# Side-chain swaps in a minibinder against a peroxiredoxin

The target is a thioredoxin-dependent peroxiredoxin from Micrococcales.

Target sequence: MSLTDDLQAQAERSAAAATPEVNAGRRASVDAVVALGLARTAITVGDHAPEFVLPDVTGAPVRLSDLLTTGPVVVSFYRGGWCPYCNLELHALQAALPALTAAGGTLVAISPDAPDASLSTAEKQSLEFAVLSDTSATAITAFGLNFTVDSVTRAVLSEPDAKDARARGIKTEVLPIPATYVIGTDGTVAYAFVDPSYTHRAEPAEIVAAVAALTGRTPKASV

Starting binder sequence: SSYDYPKILKELKEAAKKIKKYYEKGDFKNADKEYDEAAEKVGDNDELFDKLIEFLKNEIQEYLF

Predicted complex (target, then binder):
């Protein structure tokens, strides 16, 4: 079963369980994000990937240029650990990680969640790739993936982040549209999946193929 | 006394219901205004903030997925 099939099944179950009013509200929210046109202006194939330095779940800094010294880097931007579609994606990426590694790639996931929320996500999904926190939305914005949600949405989606924002007096509520990039060792984007619909994600098999194309390595289990 | 914990909890619960009505209409600007007013009543009180979030989740969480 592909990630695309799993995402579609989740979307169908959610729509069937919801009232027409809830479904209409969800559609209106997606339409508003689509209208921003971010998929036309975000970082894409052929662009130079913006540098980032972001904390992992322990707070240790992870730098894109350092990761690139060992091979292509897969960067997956997700909304947060609260999102069931993001959790399906992260699970599928973990299942694909042996093939990604065999192809010579490194995988990182980035969200606006604080490190303790990112740690909780990594533990619940048994993730073995780095999960990075972009709480200031610096990398999200540099890749052109950023949109603003209302304060109520942000507070409900991540209570720990909302408490931190309230304590610091911050009201900025930024999420990324979902996106996955494969970045070559020269810093150039070789593959990009950017979709303002939060129920869509790149297929892991396509990501593995893009890494393999850069390295010339076969991702088959023969290794 | 001037402090009335059950009254504040009732006000936070009513705020969450008003916010739900704004979400049904897609009126996120007025939802934010209502949230800001409720959050001001909460102040620095973490327990009341937790209750506000609990009430909001109960009313609007399904609109967010």
């Amino acid at each position: 079963m592909s990630l695309t099939d799993d995402l579609q099944a989740q979307a169908e179950r959610s729509a069937a369980a919801a009232t027409p009013e809830v479904n209409a509200g969800r559609r209106a929210s997606v339409d508003a994000v689509v209208a921003l046109g971010l998929a036309r202006t975000a970082i894409t194939v052929g662009d130079h990937a913006p540098e980032f330095v972001l904390p992992d779940v322990t707070g240790a800094p992870v730098r894109l240029s350092d990761l690139l010294t060992t091979g292509p880097v897969v960067v997956s931007f997700y909304r947060g650990g609260w999102c069931p579609y993001c959790n399906l994606e992260l699970h599928a990426l973990q299942a694909a990680l042996p093939a990604l590694t065999a192809a010579g790639g490194t995988l990182v996931a980035i969200s606006p969640d604080a490190p303790d929320a990112s740690l909780s996500t990594a533990e619940k999904q048994s993730l073995e790739f780095a999960v990075l926190s972009d709480t200031s939305a610096t990398a999200i914005t540099a890749f052109g993936l950023n949109f603003t949600v209302d304060s109520v949405t942000r507070a409900v989606l991540s209570e720990p982040d909302a408490k931190d924002a309230r304590a610091r007096g911050i009201k900025t509520e930024v999420l990324p549209i979902p996106a996955t990039y494969v970045i070559g060792t020269d810093g150039t984007v070789a593959y990009a999946f950017v979709d303002p619909s939060y129920t869509h994600r790149a297929e892991p098999a396509e990501i593995v193929a893009a890494v393999a194309a850069l390295t010339g390595r076969t991702p088959k289990a023969s290794v | 006394s001037s402090y009335d914990y059950p009254k504040i909890l009732k006000e936070l619960k009513e705020a969450a219901k008003k916010i739900k009505k704004y979400y049904e209409k897609g009126d996120f600007k007025n939802a934010d205004k209502e949230y800001d007013e409720a959050a001001e009543k909460v102040g620095d009180n973490d327990e009341l903030f937790d209750k506000l979030i609990e009430f909001l989740k109960n009313e609007i969480q399904e609109y967010l997925f």

All structures and effects on binding here are computed, so they are presumably sensible estimates, but none is a measurement.

1. What happens when the binder's third helix takes Asp50Ile and Tyr63Ser together? Predicted affinity is lower, and the starting design remains the current lead. Asp50 forms a salt bridge with target Lys163, and Tyr63 rests against target Val22. The variant cannot be placed on the target reliably, so its contacts are unknown, and neither swap can be blamed alone.

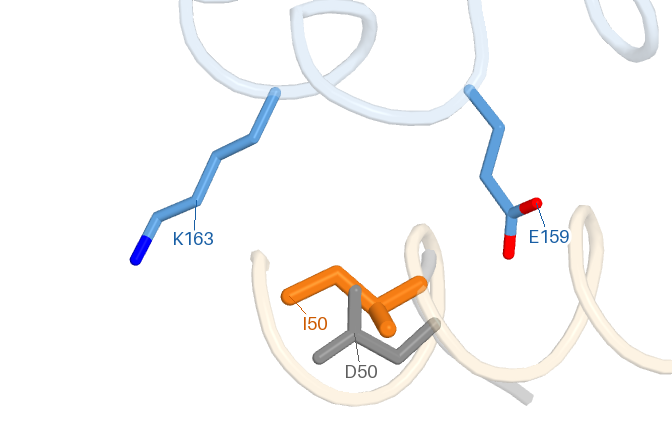
Asp50Ile beside target Glu159 and Lys163, with the old side chain gray, the new one orange and target residues blue. Only one of the repeated predictions is pictured each time, with dashes for its possible hydrogen bonds; only those that persist from model to model count as bonds in the text.

2. What if Tyr63Phe removes just the hydroxyl from that ring? Predicted affinity is much higher, and this becomes the current lead. Phe63 keeps target Val22 and adds Gly25, while binder Glu24 and Phe28 gain contacts with Glu21 and Ser29 on the same target helix. Glycine leaves a helix surface open, and a wholly nonpolar ring probably settles there more easily.

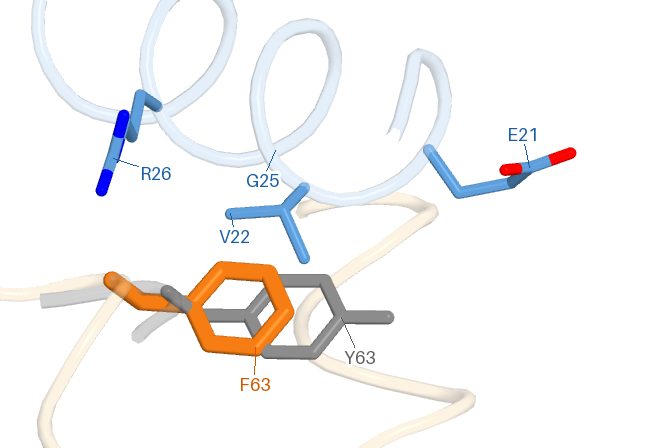
Tyr63Phe with target Glu21, Val22, Gly25 and Arg26.

3. Does lengthening an acid in the second helix, with Asp36Glu, matter? Predicted affinity hardly moves, and the swap is dropped. In the current lead Asp36 only grazes target Lys171, and Glu36 grazes target Ser151 instead, so one marginal contact replaces another.

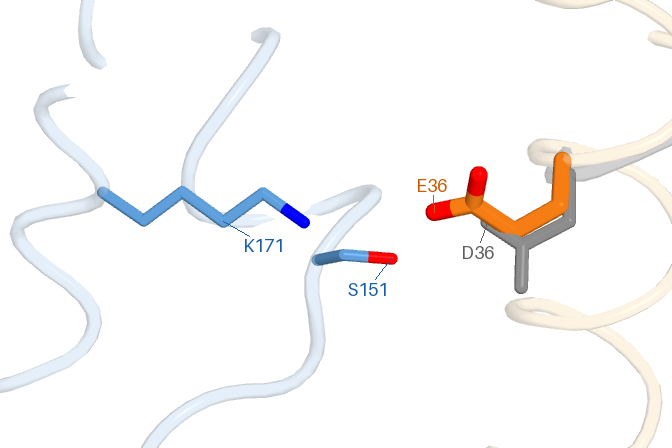
Asp36Glu with target Ser151 and Lys171.

4. How does the binder's C-terminal end respond to Ile60Val, Phe63Tyr and Phe65His? The set is computed to be strongly unfavorable. Val60 scarcely reaches target Val152 and Val156, which Ile60 presses against, and His65 leaves target Pro84 and Tyr85 for Arg26 and Tyr198. Restoring the hydroxyl at position 63 reverses step 2, making it a likely contributor, though its share is not isolated.

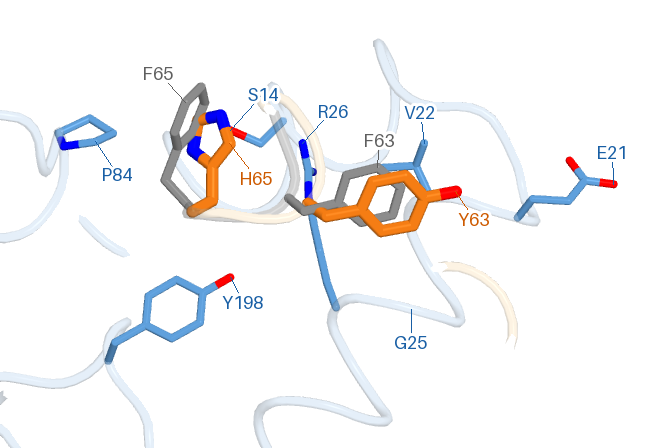
Phe65His and Phe63Tyr with target residues including Val22, Gly25, Arg26, Pro84 and Tyr198.

5. What does Gly26Leu do in the loop between the binder's first two helices? It lowers predicted affinity sharply. Leucine makes fuller contact with target Ala28, but binder Phe28, Asp46 and Lys57 lose their packing against target Ser29, Lys163 and Val156, respectively. The turn may need glycine's backbone freedom, or the added bulk may shift the whole binder.

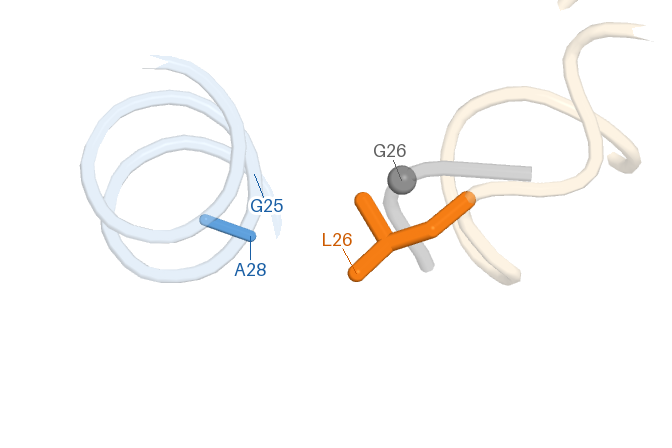
Gly26Leu with target Gly25 and Ala28.

6. How does an amide fare in the third helix, with Phe63Gln? Predicted affinity is far lower. Phe63 covers target Val22 and Gly25, whereas the glutamine variant has no trustworthy placement from which to read contacts. Together with step 2, this suggests that the patch prefers a nonpolar partner.

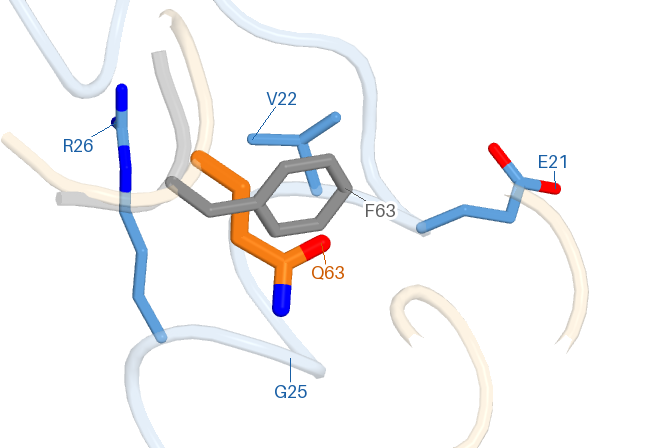
Phe63Gln with target Glu21, Val22, Gly25 and Arg26.

7. What comes of pairing Phe28Tyr in the second helix with Glu62Pro in the third? The pair is computed to be favorable, and both swaps are carried forward. The ring at position 28 trades target Ser29 for Asp150, a charged neighbor that may suit tyrosine's polar tip. Pro62 gives up target Val22 but retains the backbone hydrogen bond to target Arg26. Either swap could supply the gain.

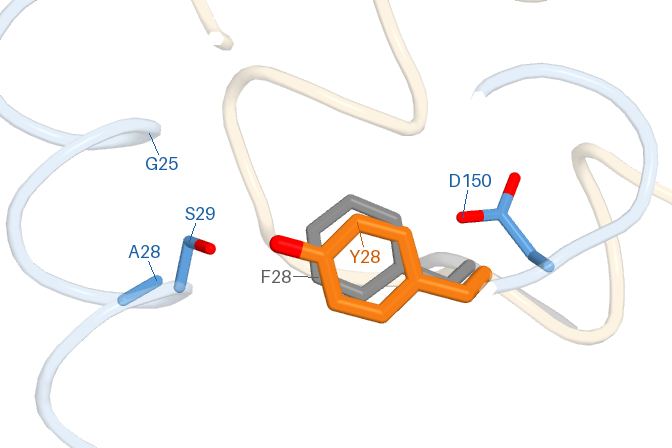
Phe28Tyr with target Gly25, Ala28, Ser29 and Asp150.

8. Suppose the first helix takes Tyr23Phe and the second takes Ala39Leu and Val42Ala: what follows? Predicted affinity is about the same, so the current lead stands. Phe23 loses tyrosine's hydrogen bonds to target Asp150 and Thr153 but stays against Val152, while neither Leu39 nor Ala42 touches the target consistently. Those bonds seem dispensable, unless another swap offsets their loss.

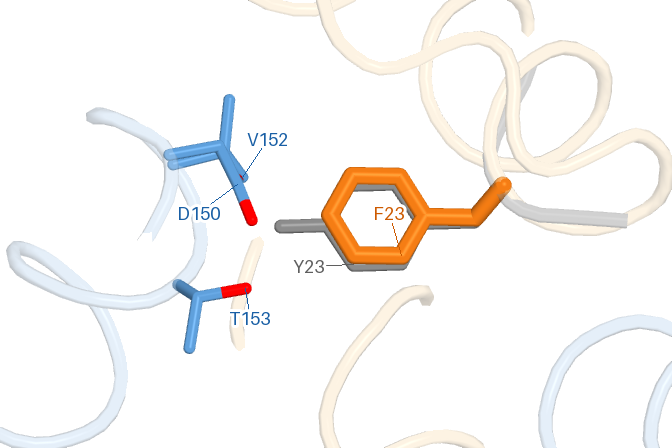
Tyr23Phe with target Asp150, Val152 and Thr153.

9. And if Tyr23Phe and Ala39Leu come with Gln61Leu, in the third helix? Predicted affinity is higher, and all three enter the current lead. Phe23 again keeps only target Val152, but Leu39 now lies against target Arg166, and Leu61 meets target Val156, where glutamine has no lasting contact. Added nonpolar packing plausibly helps. However, this step differs from step 8 in both gaining Leu61 and keeping binder Val42, so the credit remains uncertain.

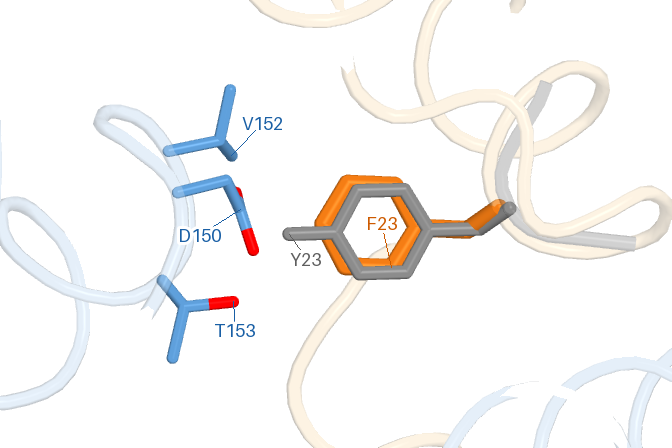
Tyr23Phe beside target Asp150, Val152 and Thr153.

10. What is the effect of Asp32Lys in the second helix plus Lys57Arg in the third? Together they are computed to be highly unfavorable. Asp32 sits near the like-charged target Asp150, yet hydrogen-bonds to the backbone of target Ser151, a bond that lysine loses. Arg57 stays on target Val156 but lacks Lys57's salt bridge to target Glu159. The bridge from binder Asp36 to target Lys171, present in the current lead, also disappears.

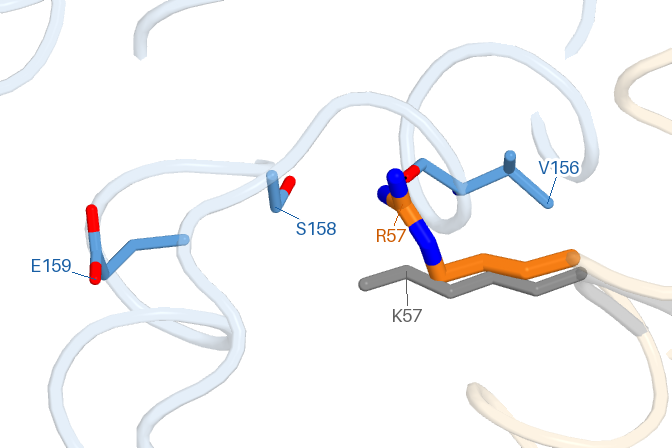
Lys57Arg with target Val156, Ser158 and Glu159.

11. Where does Tyr28Asn, in the second helix, leave the design? It leaves it with lower predicted affinity, so Tyr28 stays. Both side chains touch target Asp150, and the contacts alone do not explain the difference. A broad ring may simply cover more surface than a small amide.

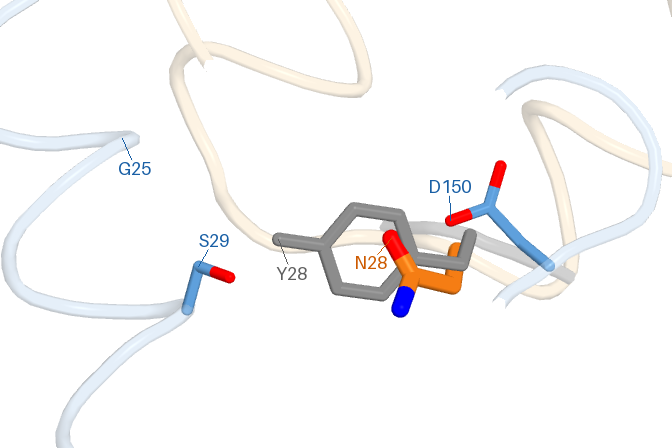
Tyr28Asn with target Gly25, Ser29 and Asp150.

12. What about Asp46Gln and Leu61Ser in the third helix, with Phe65Val at the terminus? The computed effect is roughly neutral, and none is kept. Position 46 brushes target Lys163 either way. Ser61 lets go of target Val156, which binder Leu64 picks up, and Val65 exchanges target Trp82 and Pro84 for Arg26 and Tyr198 while staying on Tyr85. Gains and losses may cancel.

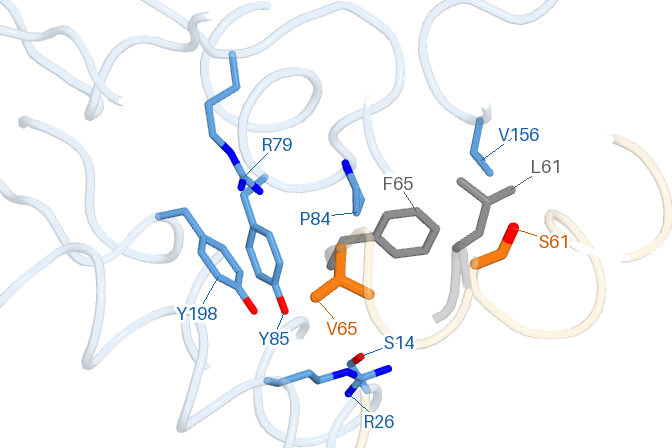
Phe65Val and Leu61Ser with target residues including Arg26, Pro84, Tyr85, Val156 and Tyr198.

13. What does Asp36Glu do alongside Asn45Ser, in the loop before the third helix? Predicted affinity is essentially unchanged, and the current lead holds. Glu36 reduces the salt bridge with target Lys171 to a glancing touch, and position 45 has no regular target partner before or after. That bridge appears to contribute little, as is common for charge pairs exposed to water.

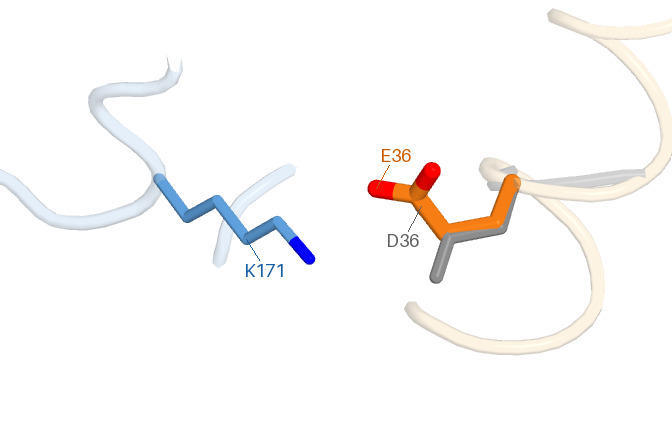
Asp36Glu with target Lys171.

14. How do Ile53Val and Pro62Leu, both in the third helix, compare with the current lead? They give similar predicted affinity and are set aside. Val53 still sits against target Ala155 and Glu159. Leu62 preserves the hydrogen bond to target Arg26, which uses the binder's backbone and so probably tolerates different side chains.

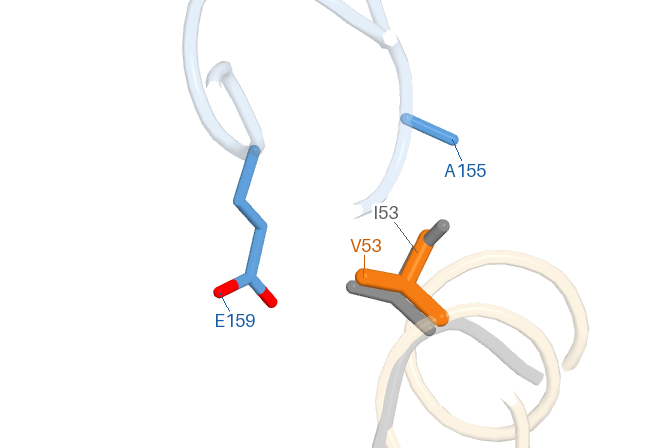
Ile53Val with target Ala155 and Glu159.

15. What happens when Asp32Arg alone reverses a charge in the second helix? Predicted affinity is much lower. Arg32 hydrogen-bonds to target Ser151, but aspartate's bond to that residue's backbone is gone. Binder Ile19, Asp36 and Ile53 also lose their respective interactions with target Val152, Lys171 and Glu159. As may be true in step 10, a long positive side chain seems to disturb the fit, outweighing any relief of repulsion from target Asp150.

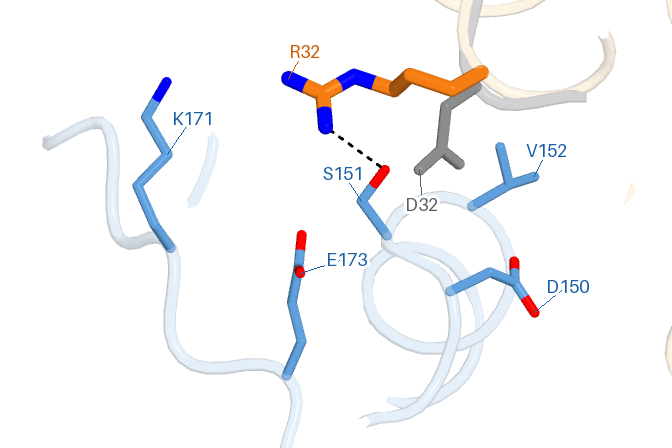
Asp32Arg with target Asp150, Ser151, Val152, Lys171 and Glu173.

16. What results from the loop swap Asn45Ser combined with Ile60Val and Leu64Met in the third helix? The trio is computed to be favorable and becomes the current lead. Ser45 lightly touches target Arg166, and position 60 shifts from target Val152 to Val156. Met64 keeps leucine's contacts with target Thr153 and Leu157, and its backbone bond to target Arg79. Flexible methionine may fit more snugly, but these small differences do not identify a cause.

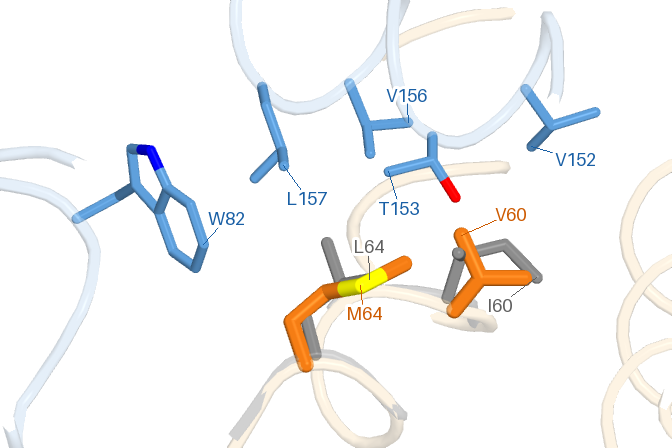
Leu64Met and Ile60Val with target Trp82, Val152, Thr153, Val156 and Leu157.

17. How do Glu24Ile in the first helix and Phe49Tyr in the third play out? Predicted affinity is lower, and both are discarded. Ile24 touches target Glu21 just as glutamate does. Tyr49 holds target Lys163 but loses Arg166, which also loses its hydrogen bond to the backbone of binder Gly43. The hydroxyl may unsettle this corner, although the swaps are not tested separately.

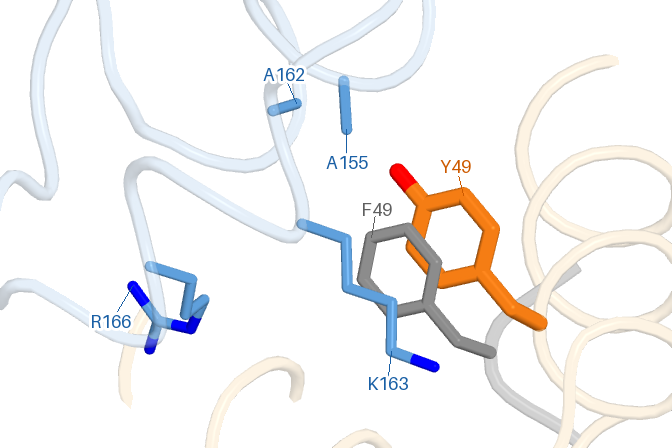
Phe49Tyr with target Ala155, Ala162, Lys163 and Arg166.

18. What do Gly43Ser in the second loop and Lys57Glu in the third helix bring? Predicted affinity stays about level, and neither is adopted. Ser43 loses the backbone bond to target Arg166, while Glu57 remains against target Val156 but forfeits the salt bridge to Glu159. Neither polar link appears essential, which suggests that their loss alone does not explain steps 10 and 17.

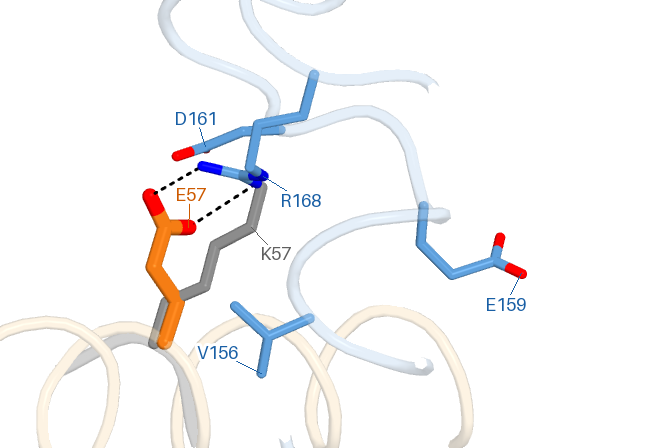
Lys57Glu with target Val156, Glu159, Asp161 and Arg168.

The best design overall comes from step 16, with far higher predicted affinity than the start. It carries Tyr23Phe, Phe28Tyr, Ala39Leu, Asn45Ser, Ile60Val, Gln61Leu, Glu62Pro, Tyr63Phe and Leu64Met.

Final binder sequence: SSYDYPKILKELKEAAKKIKKYFEKGDYKNADKEYDEALEKVGDSDELFDKLIEFLKNEVLPFMF

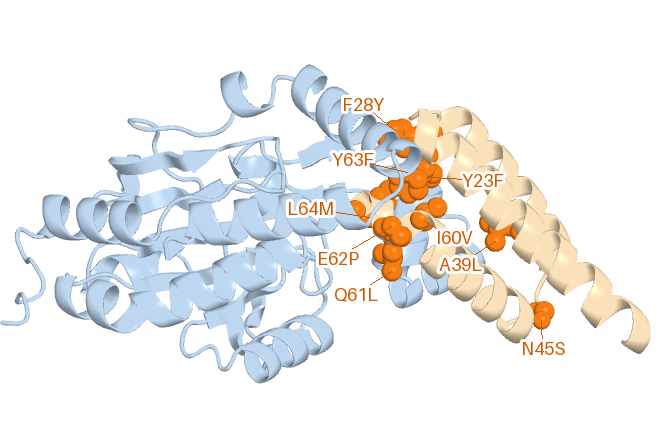
The final complex, with the target pale blue, the binder pale orange and side chains that differ from the start as orange spheres.

So what does this target want from a binder? The predictions most clearly favor a nonpolar ring at binder position 63, over target Val22 and Gly25. Single swaps also support keeping glycine at 26, tyrosine over asparagine at 28, and the short aspartate at 32 beside target Ser151.

The rest of the modelled interface is largely hydrophobic packing, with individual contributions less certain. Binder Ile19, Phe23, Tyr35, Ile53, Leu56, Val60 and Met64 cover the target helix from Val152 to Glu159. Binder Leu39 and Phe49 lie against target Arg166, and the binder's C-terminal backbone hydrogen-bonds to target Arg26, Arg79 and Tyr85. The salt bridges from binder positions 36 and 57 appear to matter less.

The predictions favor avoiding a polar group at binder position 63, bulk at 26 and a long positive side chain at 32, even though the target has an acid nearby.